Q: What is the target?

A: It is a DinB-like domain-containing protein from Bacillaceae, possibly just one domain of it.

Q: Here is the target sequence: MERTLSQFKSVGGYIQGLTSEEPHDELYEPIAEGKWSIREIVGHMHMWDRYLLEKMVPQMEDEARLPVFPDHDSFNRDAINGLEGLSVEEITDLFVKTRTKLVKALDGVDPDIRFTIGEGKRRFSPESFVKMFVKHDKHHVLQMEKKFEDDRNRRVRK

And the starting 93-residue minibinder: MSSSFKLLIAEFNKNFRESFAEIFYGPGGGSEVIDDILEDVEIIVYMIGNGDIDLEDVIDIAIDVVEDFRDEDEELVEKAIKKLREAKRRVRQ

Predicted structure:
Amino acid sequence: MERTLSQFKSVGGYIQGLTSEEPHDELYEPIAEGKWSIREIVGHMHMWDRYLLEKMVPQMEDEARLPVFPDHDSFNRDAINGLEGLSVEEITDLFVKTRTKLVKALDGVDPDIRFTIGEGKRRFSPESFVKMFVKHDKHHVLQMEKKFEDDRNRRVRK
Amino acid sequence: MSSSFKLLIAEFNKNFRESFAEIFYGPGGGSEVIDDILEDVEIIVYMIGNGDIDLEDVIDIAIDVVEDFRDEDEELVEKAIKKLREAKRRVRQ
Repeated sequence: MERTLSQFKSVGGYIQGLTSEEPHDELYEPIAEGKWSIREIVGHMHMWDRYLLEKMVPQMEDEARLPVFPDHDSFNRDAINGLEGLSVEEITDLFVKTRTKLVKALDGVDPDIRFTIGEGKRRFSPESFVKMFVKHDKHHVLQMEKKFEDDRNRRVRK
Repeated sequence: MSSSFKLLIAEFNKNFRESFAEIFYGPGGGSEVIDDILEDVEIIVYMIGNGDIDLEDVIDIAIDVVEDFRDEDEELVEKAIKKLREAKRRVRQ
């Protein structure tokens, strides 16, 4: 559990490092037509972390049935709309702060509890629960890295 | 859930179960581990949202998920990873 939480926490600082070296305006451009920007991807990650911290982790106890995940289309739309007026720097700071609180809350959960989510029968531990979001993070980090590589290549051709 | 995500998950679930038919119906109750893997994959893909995600991405996620079950059933995990890597090669072509 400790190594998994350390990995989960480290994503915040990694994303801060990745975004700090890029031209500010490129962080607001969609990664592809009709898709999110880097700013929106980080905000999306922050809003899911906030949901976990506020709605799921507080209910973690042995044999609990945690609430079903919200409808992803409406949740993601509301999360993106909720970023209005915030800079990429402000959103990244919120993500790091929320992730830090989330890791601390998870570290306080008894690692031997088992719980289910919604009507699913999968019995999660706190560690197996966190490992899902480590994989979710990996997908988005790879998206961001590809965008930055493509942007650097485009700038070199100029 | 958008219809494109539902179709992607259904396609993955179909291919995953068909590739593991001998494990699913074999001794040792591998179907419960397979169901847990599928639930984890579905949750992860569901949360990604409007990001660009295709069947190759779902297979990569599935390989990572399957590895987490190694202590529960090492033989099933080795067979699952082999089949998923074969499937990934076919999708990339």

Where do they meet?

A: The binder's second and third helices lie against a target surface that mixes greasy side chains (Trp48, Phe69, Met132, Phe133), histidines (His44, His72, His136, His139) and positive charges (Arg122, Lys135, Lys138). All structures and outcomes here are computed predictions, untested by experiment.

Q: Every change is to the binder's current lead, initially the starting design. How does a mutant with aspartate 36 to glutamine, isoleucine 48 to threonine and glycine 49 to histidine compare?

A: It is predicted to fall short. Gln36 and Thr48 still meet the target's Arg122 and His139 respectively, while His49 only grazes the surface. Losing a negative charge beside arginine, or greasy bulk against histidine, may be the cost.

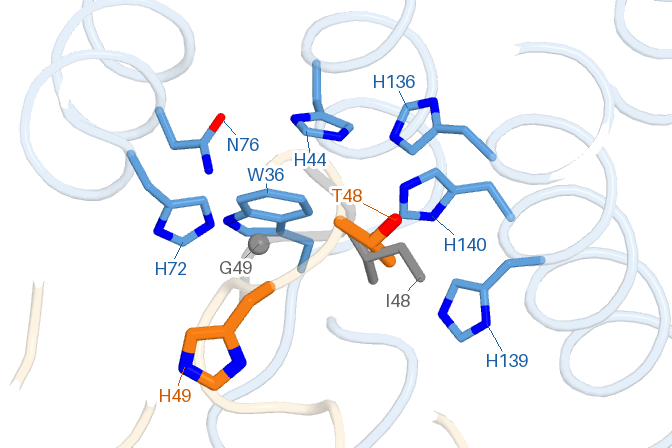
Isoleucine 48 to threonine and glycine 49 to histidine near the target's His72 and His139, with old side chains gray, new ones orange and target residues blue. In every panel, a dashed line is a polar contact in that particular model; the description keeps to bonds found in a majority of the models.

Q: Say we make lysine 6 to serine and lysine 82 to arginine. Gain, loss or no real change?

A: No real change is predicted, so the lead stays. These positions, in the first and fourth helices, make no lasting target contact before or after.

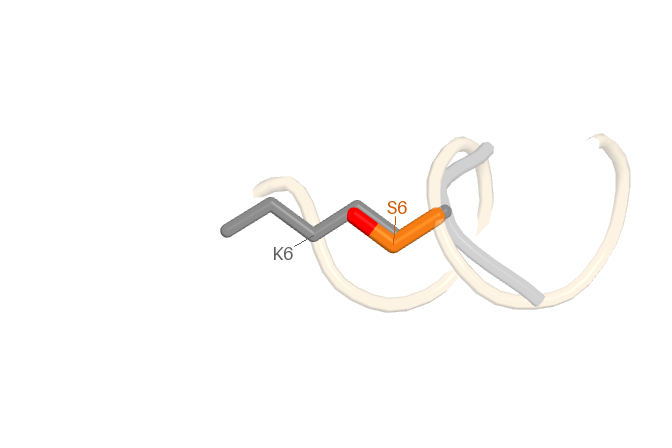
Lysine 6 to serine, with no target residue near enough to draw.

Q: Evaluate aspartate 35 to glutamate with isoleucine 48 to lysine: better, worse or equivalent?

A: A worse binder, in the model. Position 35 stays off the interface. Lys48 still rests on the target's His139, but a charged side chain may suit that ring less than isoleucine does.

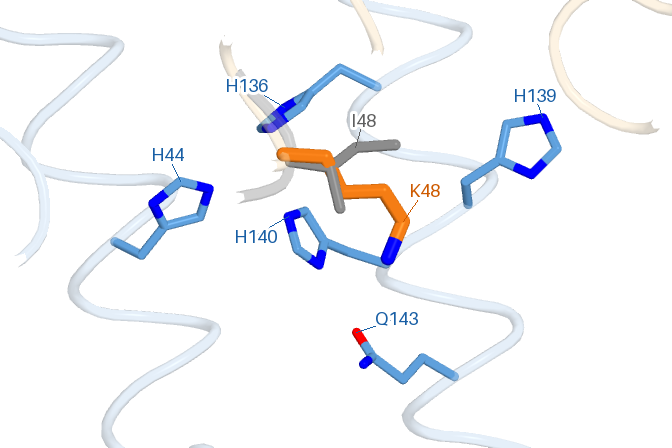
Isoleucine 48 to lysine among the target's His136, His139 and His140.

Q: Does glycine 49 to aspartate with aspartate 64 to phenylalanine reduce affinity?

A: Yes, predicted affinity drops sharply, and no reliable bound arrangement emerges. Asp64, in the third helix, forms a salt bridge with the target's Lys138, which phenylalanine cannot do. Replacing the flexible loop glycine could also hurt.

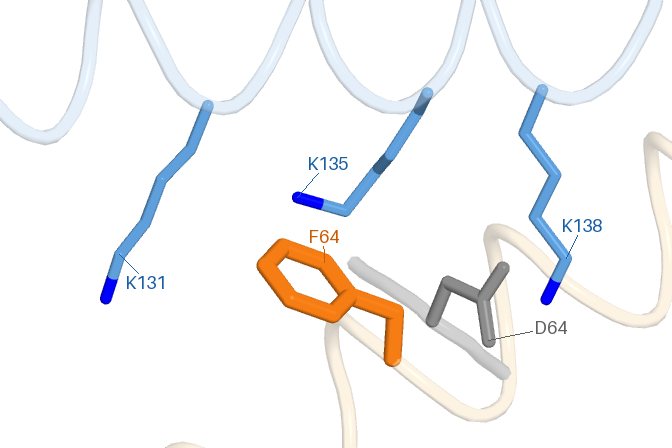
Aspartate 64 to phenylalanine, overlaid on the lead's pose, near the target's Lys135 and Lys138.

Q: Is isoleucine 43 to asparagine with tyrosine 46 to glycine an improvement?

A: Yes, a predicted improvement, and it becomes the current lead. In the second helix, Asn43 keeps isoleucine's contacts with the target's Phe69 and Met132 but loses Phe124. Gly46 gives up tyrosine's packing and hydrogen bonds around the target's His72, while the binder's Met47 backbone gains a hydrogen bond to the target's Asn76. Removing bulk may let the helix settle better, though neither change can be credited alone.

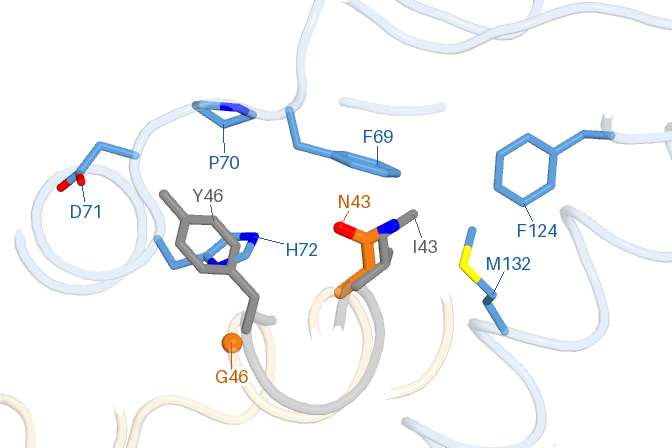
Isoleucine 43 to asparagine and tyrosine 46 to glycine beside the target's Phe69, His72 and Met132.

Q: Should aspartate 36 to lysine, methionine 47 to isoleucine and aspartate 68 to leucine bind worse than the current lead?

A: Yes, far worse by prediction. Ile47 preserves methionine's contacts, but Lys36 and Leu68 forfeit salt bridges to the target's Arg122 and Lys135 respectively. Those lost charge pairs seem the likelier cause.

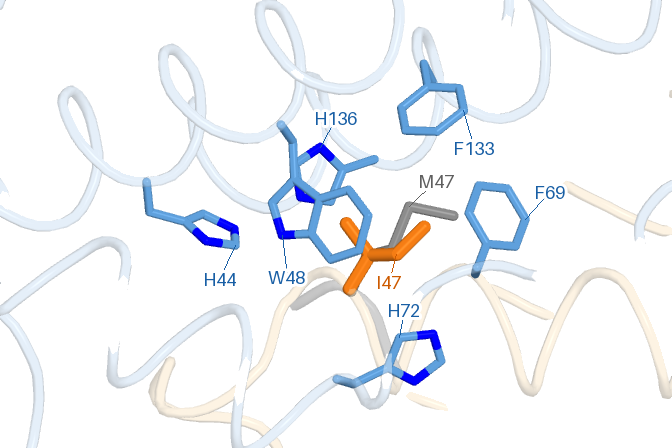
Methionine 47 to isoleucine among the target's Trp48, Phe69 and Phe133.

Q: How does glycine 51 to lysine, aspartate 52 to glutamate and lysine 82 to arginine compare?

A: It outperforms the lead in the model, and all three changes carry forward. In the loop after the second helix, Asp52 rests only on the target's Lys35. The longer Glu52 also packs against the target's Trp36 and hydrogen-bonds to that residue's backbone and to Gln143, while its own backbone bonds to the target's His139 and Gln143. Lys51 keeps glycine's backbone bond to the target's Lys35, and Arg82 stays clear. Glutamate's reach is a plausible explanation, though it is not isolated.

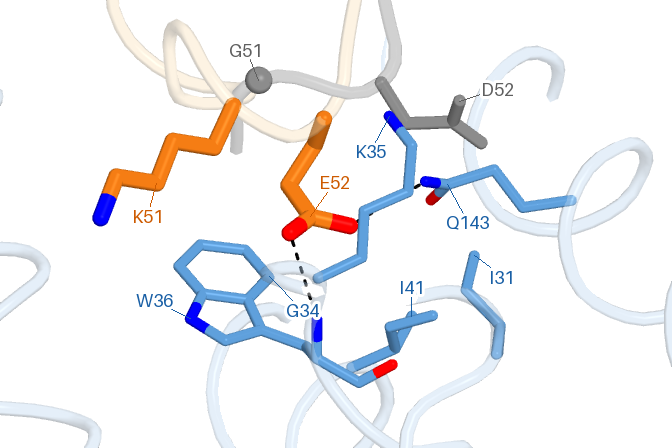
Glycine 51 to lysine and aspartate 52 to glutamate by the target's Lys35, Trp36 and Gln143.

Q: Suppose we make glycine 46 to alanine and aspartate 68 to arginine. Gain, loss or neither?

A: A large predicted loss. Arg68 abandons the salt bridge to the target's Lys135 and brings positive charge near its Arg122, suggesting repulsion. Ala46 now presses on the target's His72, which may also matter.

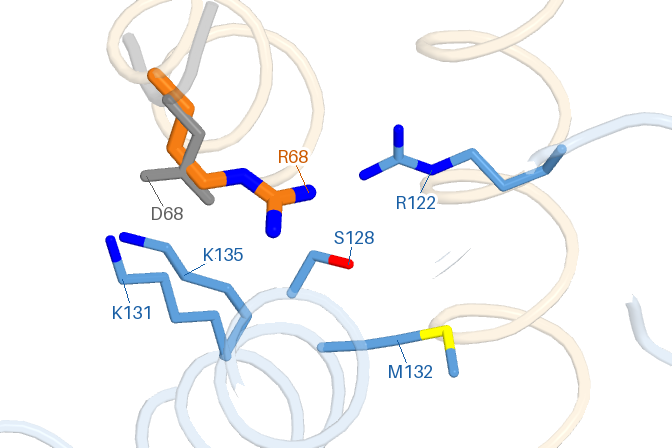
Aspartate 68 to arginine near the target's Arg122, Lys131 and Lys135.

Q: Evaluate methionine 47 to phenylalanine with aspartate 57 to asparagine.

A: Equivalent in predicted binding, so neither is kept. Phe47 retains methionine's packing on the target's Trp48 and Phe133 and adds its Phe69, His72 and His136. Asn57 touches the target's His139 just as aspartate does. More contact need not mean a better fit.

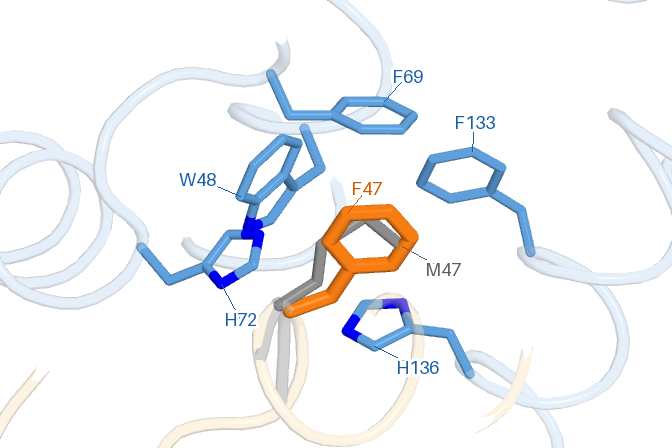
Methionine 47 to phenylalanine among the target's Trp48, Phe69 and Phe133.

Q: Does serine 31 to lysine with methionine 47 to phenylalanine reduce affinity?

A: No, predicted affinity is about the same, and the lead stands. Loop position 31 stays away from the target, and Phe47 makes the same added contacts. This aromatic pocket apparently accepts either large hydrophobic side chain.

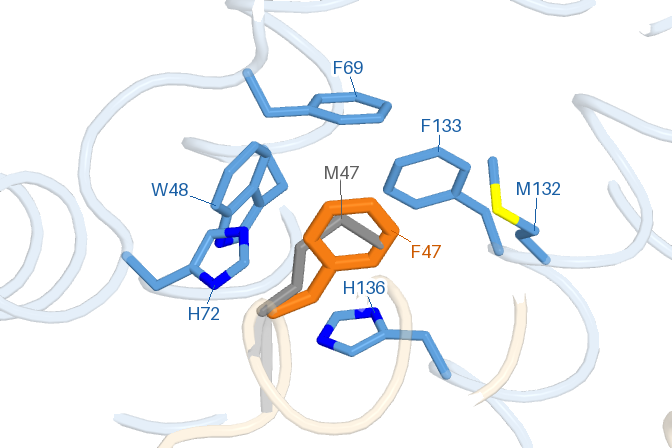
Methionine 47 to phenylalanine beside the target's Trp48, His72 and His136.

Q: Do glutamate 39 to histidine, glutamate 52 to lysine and aspartate 68 to lysine improve binding?

A: No, they bring a severe predicted regression, and the model cannot place the binder with confidence. In the lead, Glu39 hydrogen-bonds to the backbone of the target's Arg122, while Glu52 and Asp68 lie against target lysines. Removing these acids and adding positive charge probably opposes this basic surface.

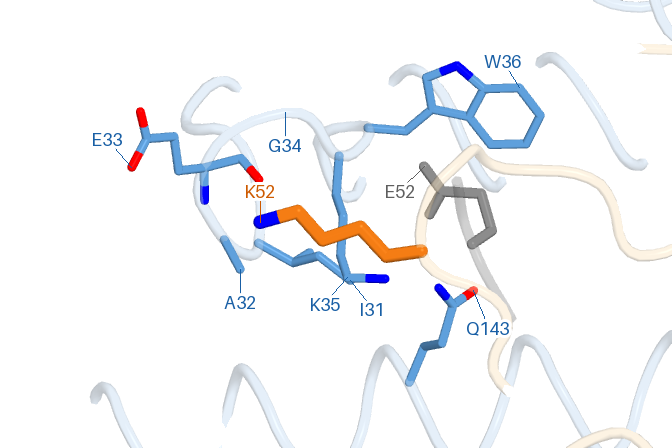
Glutamate 52 to lysine, overlaid on the lead's pose, near the target's Lys35, Trp36 and Gln143.

Q: Should asparagine 43 to valine, glutamate 52 to arginine and aspartate 68 to glutamate bind worse?

A: Yes, it is expected to bind much worse. Val43 keeps asparagine's contacts, and Glu68 forms salt bridges with the target's Lys131 as well as Lys135. Arg52, however, loses glutamate's network and holds only a backbone bond to the target's Lys35, making it the main suspect.

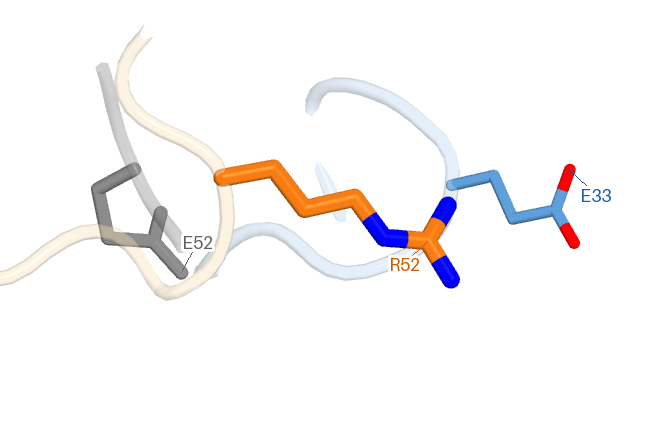
Glutamate 52 to arginine near the target's Glu33, with the lead overlaid on the mutant's pose.

Q: How does aspartate 40 to tyrosine with isoleucine 44 to phenylalanine compare?

A: It falls far short in the model, and the binder shifts position. Tyr40 still touches the target's Arg122 but loses the salt bridge, and Phe44 loses isoleucine's contact with the target's Met132. The rings may be too bulky for this face of the second helix.

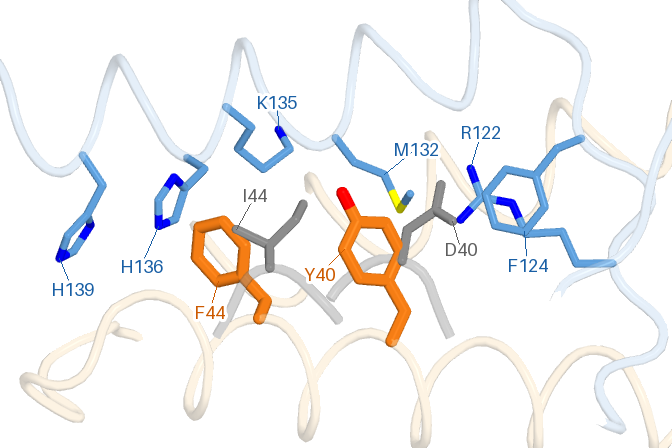
Aspartate 40 to tyrosine and isoleucine 44 to phenylalanine against the target's Arg122, Met132 and Lys135.

Q: Say we introduce glutamate 39 to leucine and isoleucine 48 to lysine. Gain, loss or neither?

A: A predicted loss. Leu39 adds packing on the target's Phe124 but cannot hydrogen-bond to its Arg122 backbone. Lys48 reaches the target's His140, yet the binder's Glu52, Ile53 and Asp57 lose contacts with the target's His139. Lysine may unsettle the fit around these histidines.

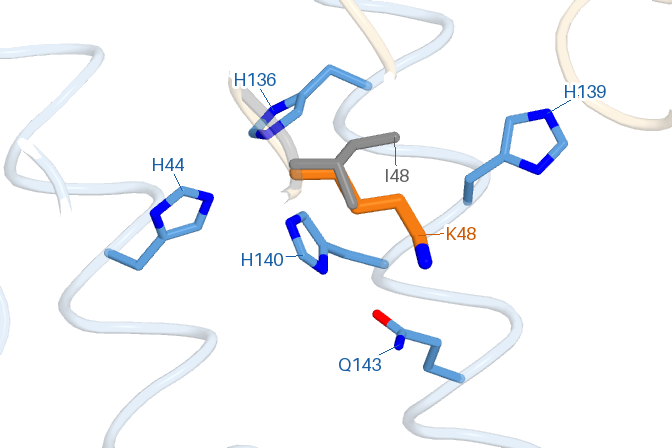
Isoleucine 48 to lysine beside the target's His136, His139 and His140.

Q: Evaluate aspartate 36 to glutamate, isoleucine 44 to tyrosine and aspartate 57 to leucine.

A: A much worse binder by prediction, with no trustworthy placement. Glu36 keeps the charge that pairs with the target's Arg122, while Leu57 puts a greasy group where aspartate meets the target's His139. Tyr44 may crowd the target's Met132, Lys135 and His136, where isoleucine fits, but the cause is uncertain.

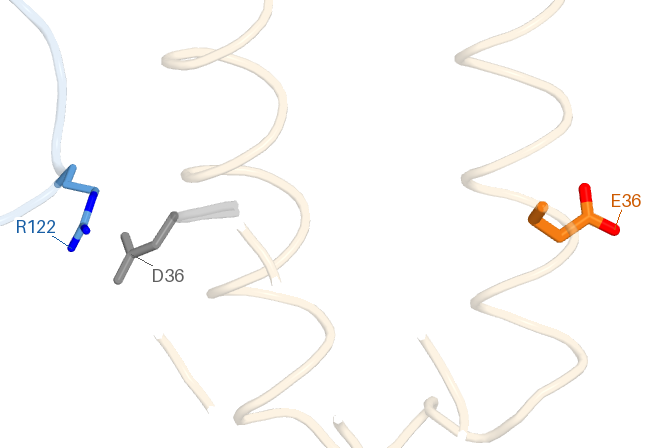
Aspartate 36 to glutamate, overlaid on the lead's pose, beside the target's Arg122.

Q: Do aspartate 40 to proline, glutamate 52 to tyrosine and phenylalanine 69 to tyrosine reduce affinity?

A: Yes, heavily in the model, which finds no convincing complex. Proline removes the salt bridge to the target's Arg122 and could distort the helix, and Tyr52 is unlikely to reproduce glutamate's hydrogen bonds. The binder's Phe69 also rests on that arginine in the lead, but the added hydroxyl's effect is unknown.

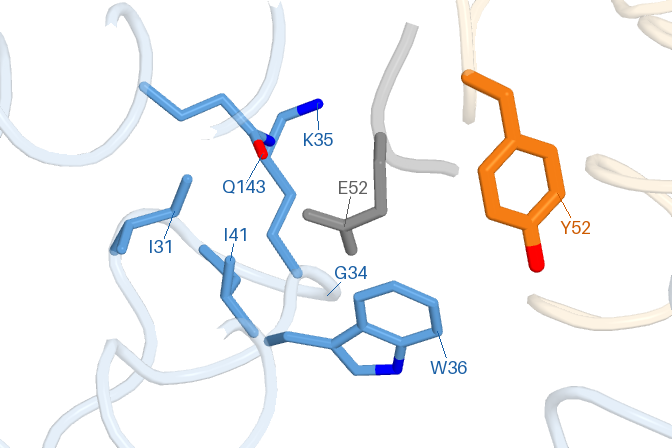
Glutamate 52 to tyrosine, overlaid on the lead's pose, near the target's Lys35, Trp36 and Gln143.

Q: Is aspartate 40 to leucine with glycine 46 to alanine an improvement?

A: No, a large predicted regression. Neither new residue keeps a stable target contact, and the binder's Met47 and Glu52 lose hydrogen bonds to the target's His44 and Gln143 respectively. Losing Asp40's salt bridge may loosen the whole interface, though alanine could share the blame.

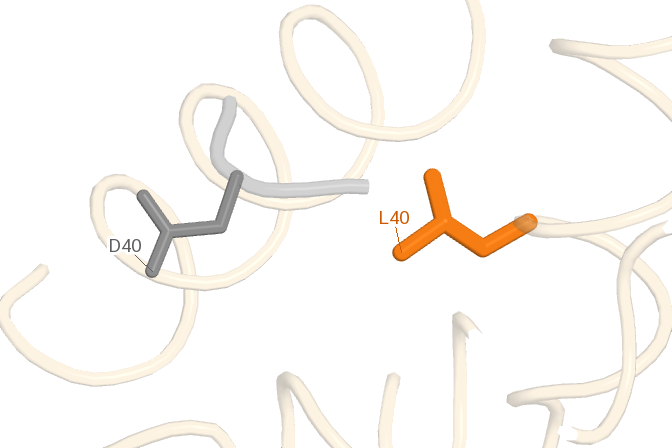
Aspartate 40 to leucine, with the lead overlaid on the mutant's pose and no target residue near enough to draw.

Q: Which design comes out best overall?

A: The one combining isoleucine 43 to asparagine, tyrosine 46 to glycine, glycine 51 to lysine, aspartate 52 to glutamate and lysine 82 to arginine. It is predicted to bind better than the start, with a confidently modelled interface.

Its sequence is: MSSSFKLLIAEFNKNFRESFAEIFYGPGGGSEVIDDILEDVENIVGMIGNKEIDLEDVIDIAIDVVEDFRDEDEELVEKAIRKLREAKRRVRQ

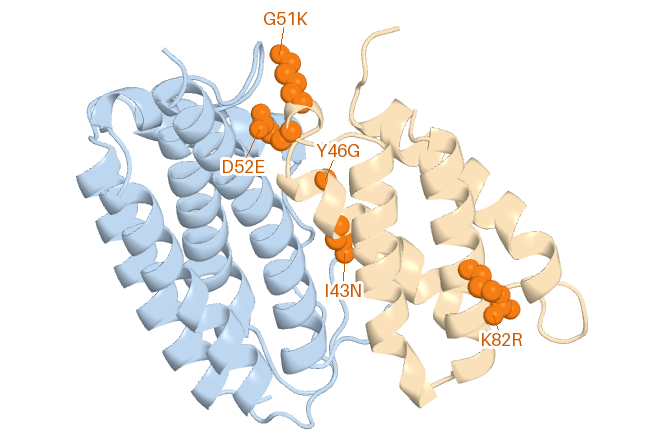
The final complex, with the target pale blue, the binder pale orange and side chains that differ from the start as orange spheres.

Q: What does this target want from a binder?

A: The predictions favor acidic side chains around a hydrophobic center. The binder's Asp36, Glu39 and Asp40 engage the target's Arg122, while its Asp64 and Asp68 pair with the target's Lys138 and Lys135. Glutamate at binder position 52 links the target's Trp36 and Gln143.

In the center, they favor isoleucine at binder positions 44 and 48, against the target's Met132 and histidines, and methionine or phenylalanine at 47, against its Trp48 and Phe133. Asparagine at 43 with glycine at 46 is preferred to the bulkier starting pair.

They disfavor replacing those acids with positive or greasy side chains, aromatic rings at 44, and lysine or threonine at 48. Since the changes come in groups, these preferences for individual positions remain inferences.